# Fitting an antibody to a helical face of an XRE family regulator

How can antibody loops cover a greasy patch while accommodating the charges beside it? That was the problem posed by this mostly helical site on an XRE family transcriptional regulator from an Alphaproteobacteria bacterium.

Target sequence: MTHHAALWAAVNRIAEINNISCSCLARKCKLDASTFNRSKHFSTCGQPRWITTETLAKVLIATHTSPIEFARILQDFLDKE

Starting antibody Fv: VH: EVQLVQSGAEVKKPGESLKISCKGSGYFFAFSIMSWVRQMPGKGLEWMGFIIPVFSYINYAPSFQGQVTISADKSISTAYLQWSSLKASDTAMYYCAREDFRKGAPSFDSWGQGTLVTVSS VL: DIQMTQSPSSLSASVGDRVTITCRASQSISYYLAWYQQKPGKAPKLLIYAASSLQSGVPSRFSGSGSGTDFTLTISSLQPEDFATYYCQQSYTLPYTFGQGTKVEIK

Backbone model:
Amino acid sequence: MTHHAALWAAVNRIAEINNISCSCLARKCKLDASTFNRSKHFSTCGQPRWITTETLAKVLIATHTSPIEFARILQDFLDKE
Amino acid sequence: EVQLVQSGAEVKKPGESLKISCKGSGYFFAFSIMSWVRQMPGKGLEWMGFIIPVFSYINYAPSFQGQVTISADKSISTAYLQWSSLKASDTAMYYCAREDFRKGAPSFDSWGQGTLVTVSS
Amino acid sequence: DIQMTQSPSSLSASVGDRVTITCRASQSISYYLAWYQQKPGKAPKLLIYAASSLQSGVPSRFSGSGSGTDFTLTISSLQPEDFATYYCQQSYTLPYTFGQGTKVEIK
């Protein structure tokens, strides 16, 4: 899995762990409800759209997810064969 | 091809400062857990702490808290271990190691070549 | 902190011998145990992760077993390149801790 795909998958997994939709997660982060939708993973030109460190920090704070827990969730997606 | 390349050997006197480096390549450096491990001459391995570079999130082993500073510069994929005032007891080999998390169990699957630090009068 | 105790501290063996090294944790660490090999002047090399999983590129004569508090590294038929020091390491809780090492020497 690419680094880009793994980051988005980790965010989606955090929503799943918290039993909320991606739109609910975005609202908890004080973001537009569509922020984490699959349509936002790429630009209209097909270029990868990266989650900012600021947005990641908001996700971790809103869900009480530790940096260690996030790193390990991400590693699971990066190590899939 | 994960690679961890450490800075060269250092010979220092007590009271001097030192910063050694570990450059990571071939993996997602900024989001990966990087540990430092000490090996005193003729002794075993001691975990010193780790950093998650993107968050500047650091965890020290209790015996190393306040004794060293762990840091990173994710823009150049480099982690650092730093002393403000070296002691003779800091004489050791220092390794950086990348943490892997297969089957939910952390392990160190990649290691730097080591940096020998010698502190003598 | 979890103390890791290896046995024996050193051993002498001949090429072809079956070698067994044990590692005991001061409390249960489930399967969160790794084994490393270290040759003089070299960095440690991962052999076994998650108590019993063989690292890629490591010969099948190496195996790990155990869970809870008692773990074993076995070399089924010792080869000349296996003379080294072996360390176990728990990753169940921080701080991570290593065993004191087992030196395997030629007889």

All structures and effects on binding here were predicted by a model, not measured. Numbering runs sequentially along each chain, and binder residues carry VH or VL.

The target offered nonpolar L7, L56, L60, P67, I68, F70, A71, L74 and L78, alongside polar R72, Q75, D76 and D79. Initially, CDR-H1 and CDR-H2 covered the nonpolar patch, while VH E99 formed a salt bridge with R72. Each candidate was compared with the parent, the best design so far.

## Candidate 1

The model suggested that VH I33->L / VH Y57->V left affinity far lower than before. VH I33 had rested on target A71, and VH Y57 on P67 and I68. Valine offers less reach and leucine a different branching, so either could have spoiled the fit, but no reliable pose emerged to show which.

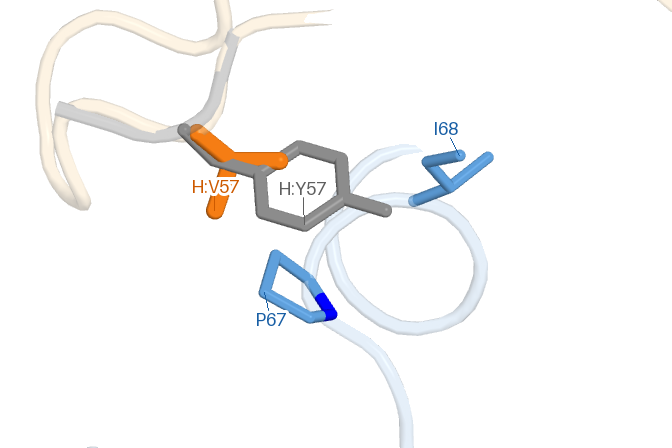
VH Y57->V overlaid on the parent's pose near P67 and I68, with old side chain gray, new orange and target residues blue. Only one of the repeated predictions is pictured each time, with dashes for its possible hydrogen bonds; the text follows the consensus of the predictions, so the two can differ.

## Candidate 2

Within the binder, VH F28->L / VH F31->P sharply decreased predicted affinity. VH F28 had covered target H3, L7, L74 and L78, and VH F31 had met L7, L56, F70 and L74. The variant could not be placed with confidence, plausibly because both replacements were smaller and proline also constrained the backbone.

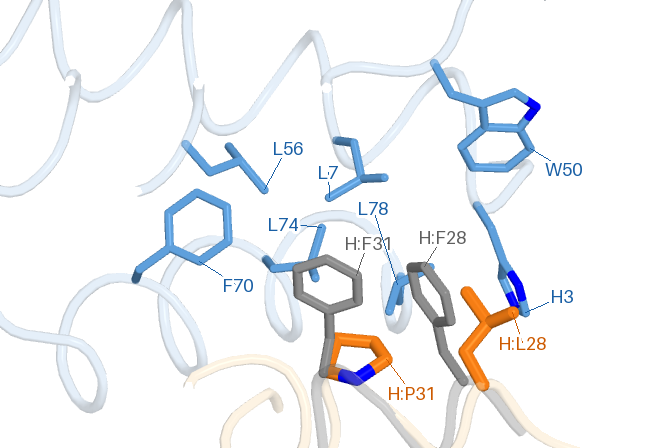
VH F28->L / VH F31->P overlaid on the parent's pose near target L7, F70 and L74.

## Candidate 3

When it came to VH Y57->P / VL Y96->F, modelled binding got much worse. The swaps removed the ring against target P67 and I68 and the hydroxyl available for hydrogen bonding to R72. The resulting pose was too uncertain to separate their effects.

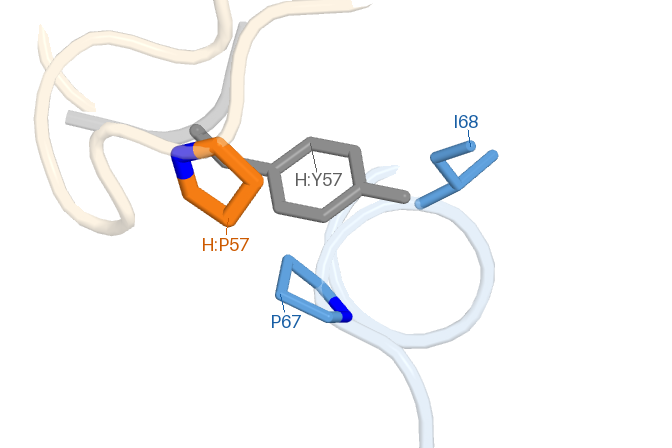
VH Y57->P overlaid on the parent's pose beside target P67 and I68.

## Candidate 4

The predicted consequence of VH F31->V / VH F101->W was greatly weakened binding, with no dependable pose. Valine may have underfilled the space among target L7, L56, F70 and L74, while tryptophan may have crowded R72 and Q75, where VH F101 had lain.

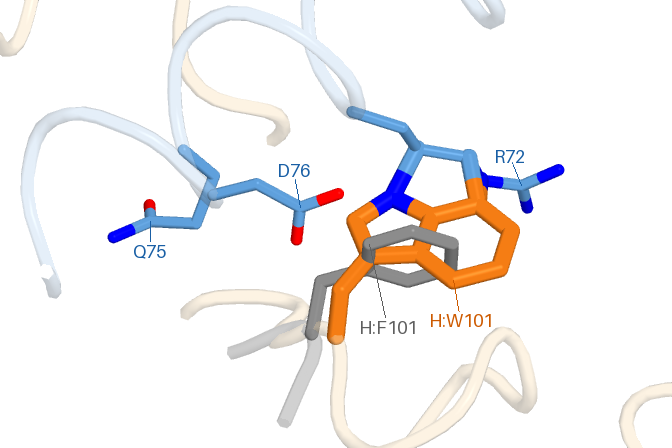
VH F101->W beside target R72, Q75 and D76.

## Candidate 5

The model suggested that VH F28->L / VH I33->L left affinity far below the parent's, and the pose was unresolved. These swaps kept nonpolar side chains at target L74, L78 and A71, hinting that shape mattered too. Neither had been tested alone.

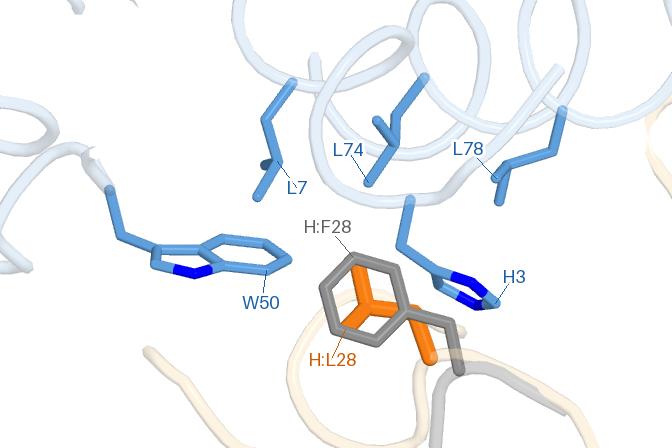
VH F28->L near target H3, L7, L74 and L78.

## Candidate 6

The VH Y27->R / VL L94->I change greatly decreased computed affinity. The original residues had only grazed target H3 and I68, respectively, and no trustworthy pose remained. Such light contacts did not explain the loss.

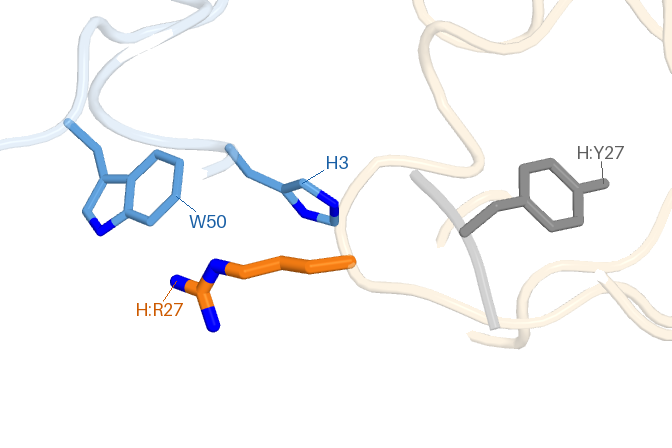
VH Y27->R overlaid on the parent's pose near target H3 and W50.

## Candidate 7

With VH Y57->F / VH D100->A, predicted binding got better. Phenylalanine kept the packing on target P67 and I68, and VH I52 gained contact with A71. VH D100 had sat near the like charge of target D79, whereas alanine made no persistent contact. Relief of that repulsion was a plausible, though unisolated, cause. This became the parent.

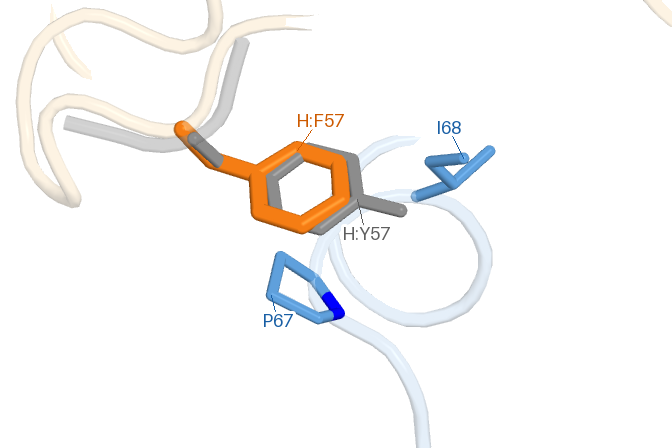
VH Y57->F against target P67 and I68.

## Candidate 8

The modelled consequence of VH F101->Y / VL Y96->N was strengthened binding. VH Y101 still lay against target R72 and Q75, now also reaching D76 and making a backbone hydrogen bond with D79. VL N96 gave up the hydrogen bond to R72.

Elsewhere, VH S32 gained a hydrogen bond to Q75, VH R98 a salt bridge with D79, and VH P106 packing on R72. The loops appeared to have settled better against the polar edge. Both swaps were carried forward.

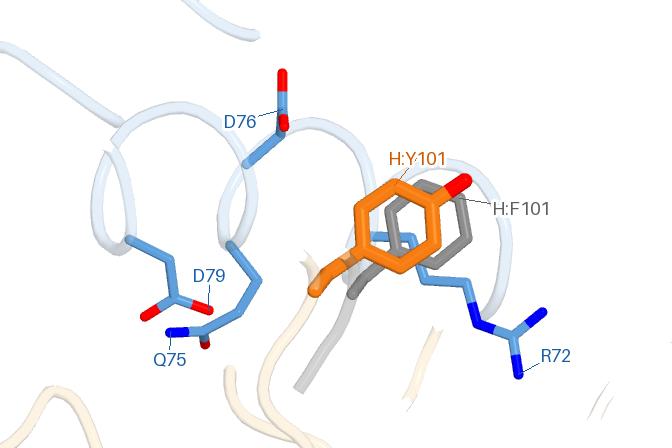
VH F101->Y among target R72, Q75, D76 and D79.

## Candidate 9

The model suggested that VH F28->W / VH F55->E left affinity much lower, with the complex poorly defined. VH F55 had covered target L60, P67 and F70, a surface offering nothing to compensate a buried carboxylate. Tryptophan may also have been too bulky beside H3, L74 and L78.

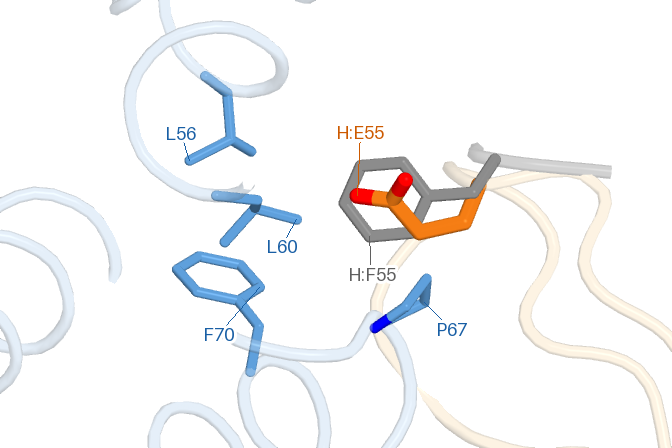
VH F55->E overlaid on the parent's pose near target L60, P67 and F70.

## Candidate 10

Within CDR-H3, VH A100->V / VH S107->A steeply decreased predicted affinity. Position 100 still only brushed target Q75 and D79, and position 107 remained out of steady contact. However, the links from VH S32 to Q75, VH R98 to D79 and VH Y101 to D76 disappeared, despite a new salt bridge from VH R102 to D79. The swaps may have acted indirectly, through loop shape.

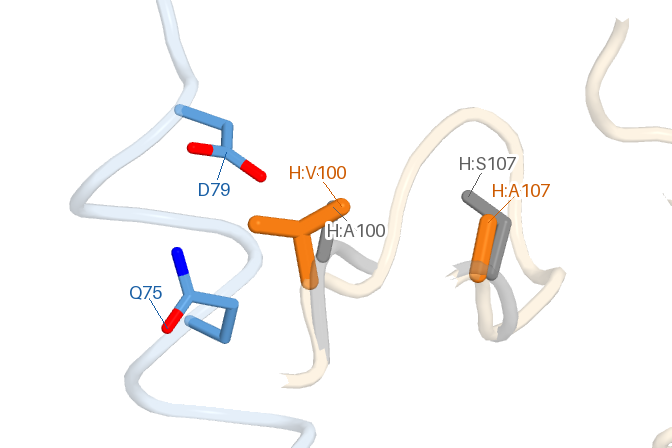
VH A100->V / VH S107->A with target Q75 and D79.

## Candidate 11

When it came to VH I52->L / VH F57->K, computed binding got worse. Leucine retained target P67, I68 and A71, but lysine kept only I68, losing P67. VH I33 gained I68 and VH F55 traded F70 for T53, while VH Y101 lost D76 and VH P106 lost R72. A flexible, charged chain may have replaced the flat ring poorly.

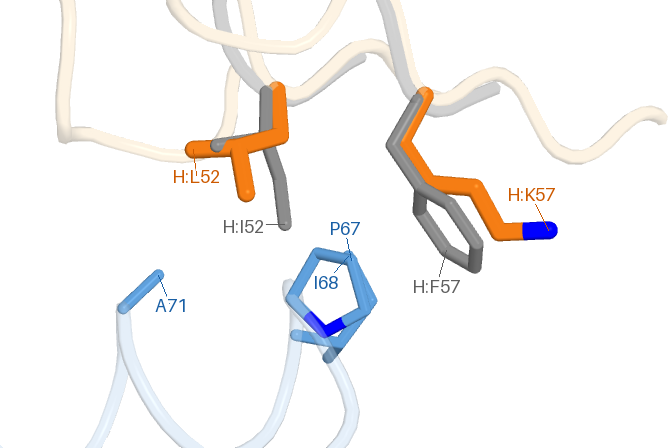
VH I52->L / VH F57->K against target P67, I68 and A71.

## Candidate 12

The expected consequence of VH I52->N / VH P106->V was severely weakened binding, without a credible pose. Asparagine put a polar amide where isoleucine had met target P67, I68 and A71. Losing the proline that lay against R72 may also have loosened CDR-H3.

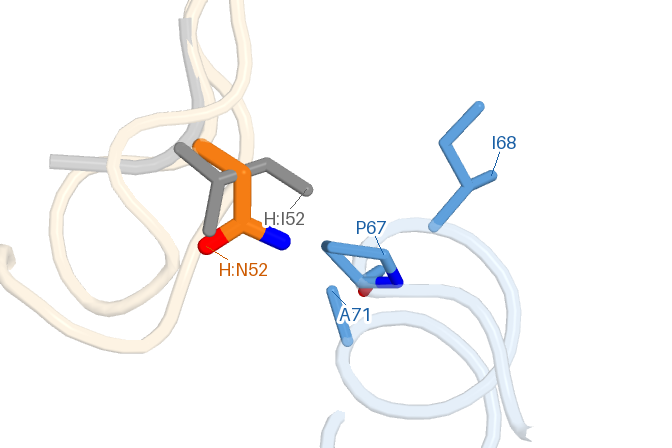
VH I52->N overlaid on the parent's pose near target P67, I68 and A71.

## Candidate 13

The model suggested that VH F28->S / VH F50->Y left affinity far lower, and could not settle on a pose. Serine presumably left target H3, L74 and L78 uncovered, while tyrosine added a hydroxyl to the ring that had touched nonpolar I68.

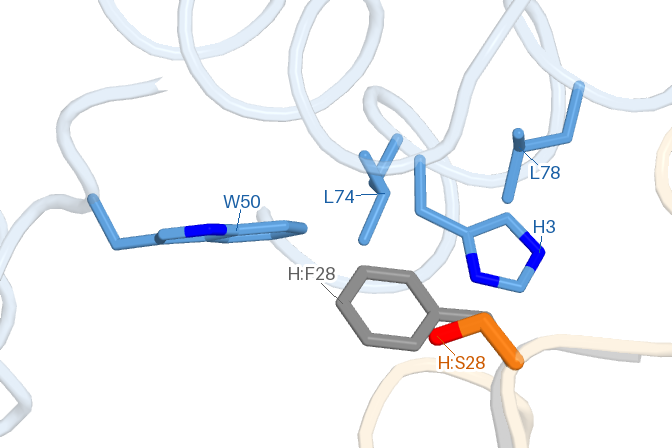
VH F28->S overlaid on the parent's pose near target H3, L74 and L78.

## Candidate 14

The VH F57->Y / VL Y32->N change increased predicted affinity. The restored tyrosine lay on target P67 and I68 just as phenylalanine had, and VL position 32 made no lasting contact before or after. The contacts left the gain unexplained, though either ring seemed to suit position 57. This became the parent.

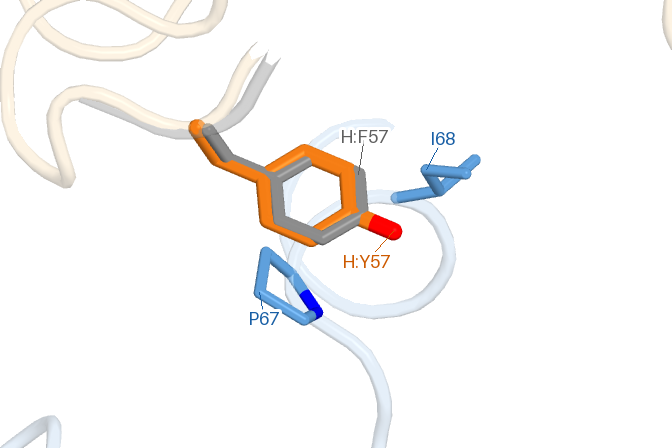
VH F57->Y against target P67 and I68.

## Candidate 15

With VH F55->P / VH Y101->F, modelled binding got far worse and the pose became unreliable. Proline removed the ring covering target L60, P67 and F70. VH Y101 had engaged R72, Q75, D76 and D79, but earlier parents had accommodated phenylalanine there, making proline the likelier cause.

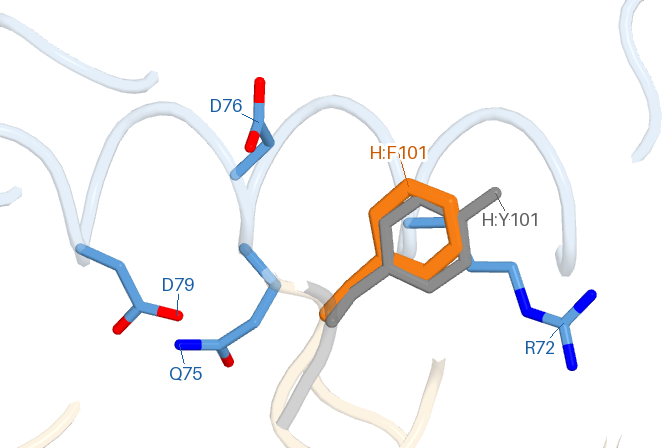
VH Y101->F beside target R72, Q75, D76 and D79.

## Candidate 16

The predicted consequence of VH F31->N / VH Y57->R was much weaker binding, with no convincing placement. Rings that had met target L7, L56, F70 and L74, and P67 and I68, gave way to an amide and a charge, probably poor partners for those nonpolar surfaces.

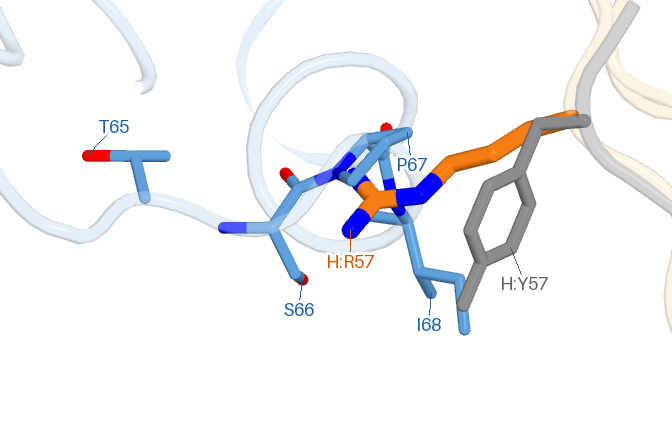
VH Y57->R overlaid on the parent's pose near target S66, P67 and I68.

## Candidate 17

The model suggested that VH A100->G / VL Y49->F left affinity about where it was. Glycine, like alanine, only skimmed target Q75 and D79, and framework VL position 49 had no steady contact either way. VH D109 came near the like charge of D79 without evident net cost. The parent was retained.

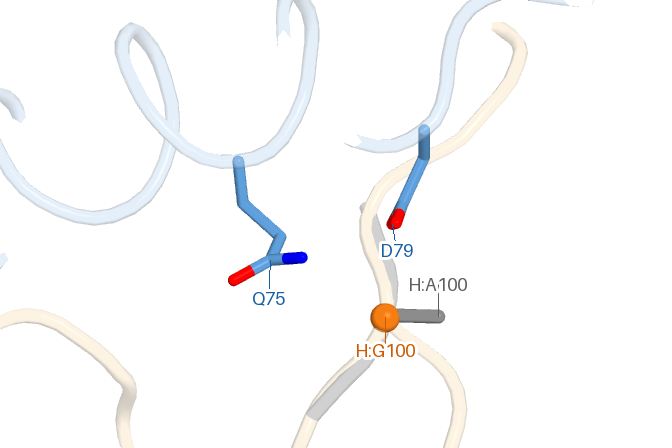
VH A100->G near target Q75 and D79.

## What the target wanted

Candidate 14 was the best overall, with a confidently modelled interface and far better predicted binding than the start. It carried VH D100->A / VH F101->Y / VL Y32->N / VL Y96->N.

Final design: VH: EVQLVQSGAEVKKPGESLKISCKGSGYFFAFSIMSWVRQMPGKGLEWMGFIIPVFSYINYAPSFQGQVTISADKSISTAYLQWSSLKASDTAMYYCAREAYRKGAPSFDSWGQGTLVTVSS VL: DIQMTQSPSSLSASVGDRVTITCRASQSISYNLAWYQQKPGKAPKLLIYAASSLQSGVPSRFSGSGSGTDFTLTISSLQPEDFATYYCQQSYTLPNTFGQGTKVEIK

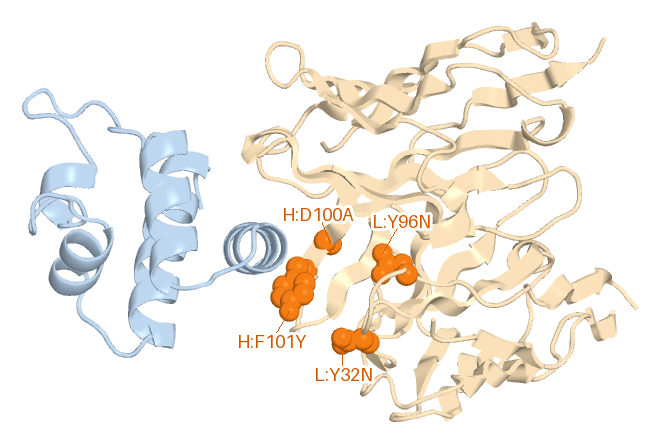
The final complex, with target pale blue, binder pale orange and side chains differing from the start as orange spheres.

Because swaps came in pairs, individual preferences remained inferences. On the nonpolar patch, the predictions favored phenylalanine at VH 28 against target L74 and L78, at VH 31 against L7, L56 and F70, and at VH 55 against L60, P67 and F70. They favored keeping VH I33, VH F50 and VH I52 around I68 and A71, with tyrosine or phenylalanine at VH 57 over P67 and I68.

At the polar edge, they favored VH E99 and VH P106 against R72, VH R98 opposite D79, VH S32 at Q75, tyrosine at VH 101, and a small, neutral alanine or glycine at VH 100. They argued against an acid or valine at VH 100, and against shrinking the rings on the nonpolar patch or replacing them with proline, polar or charged residues.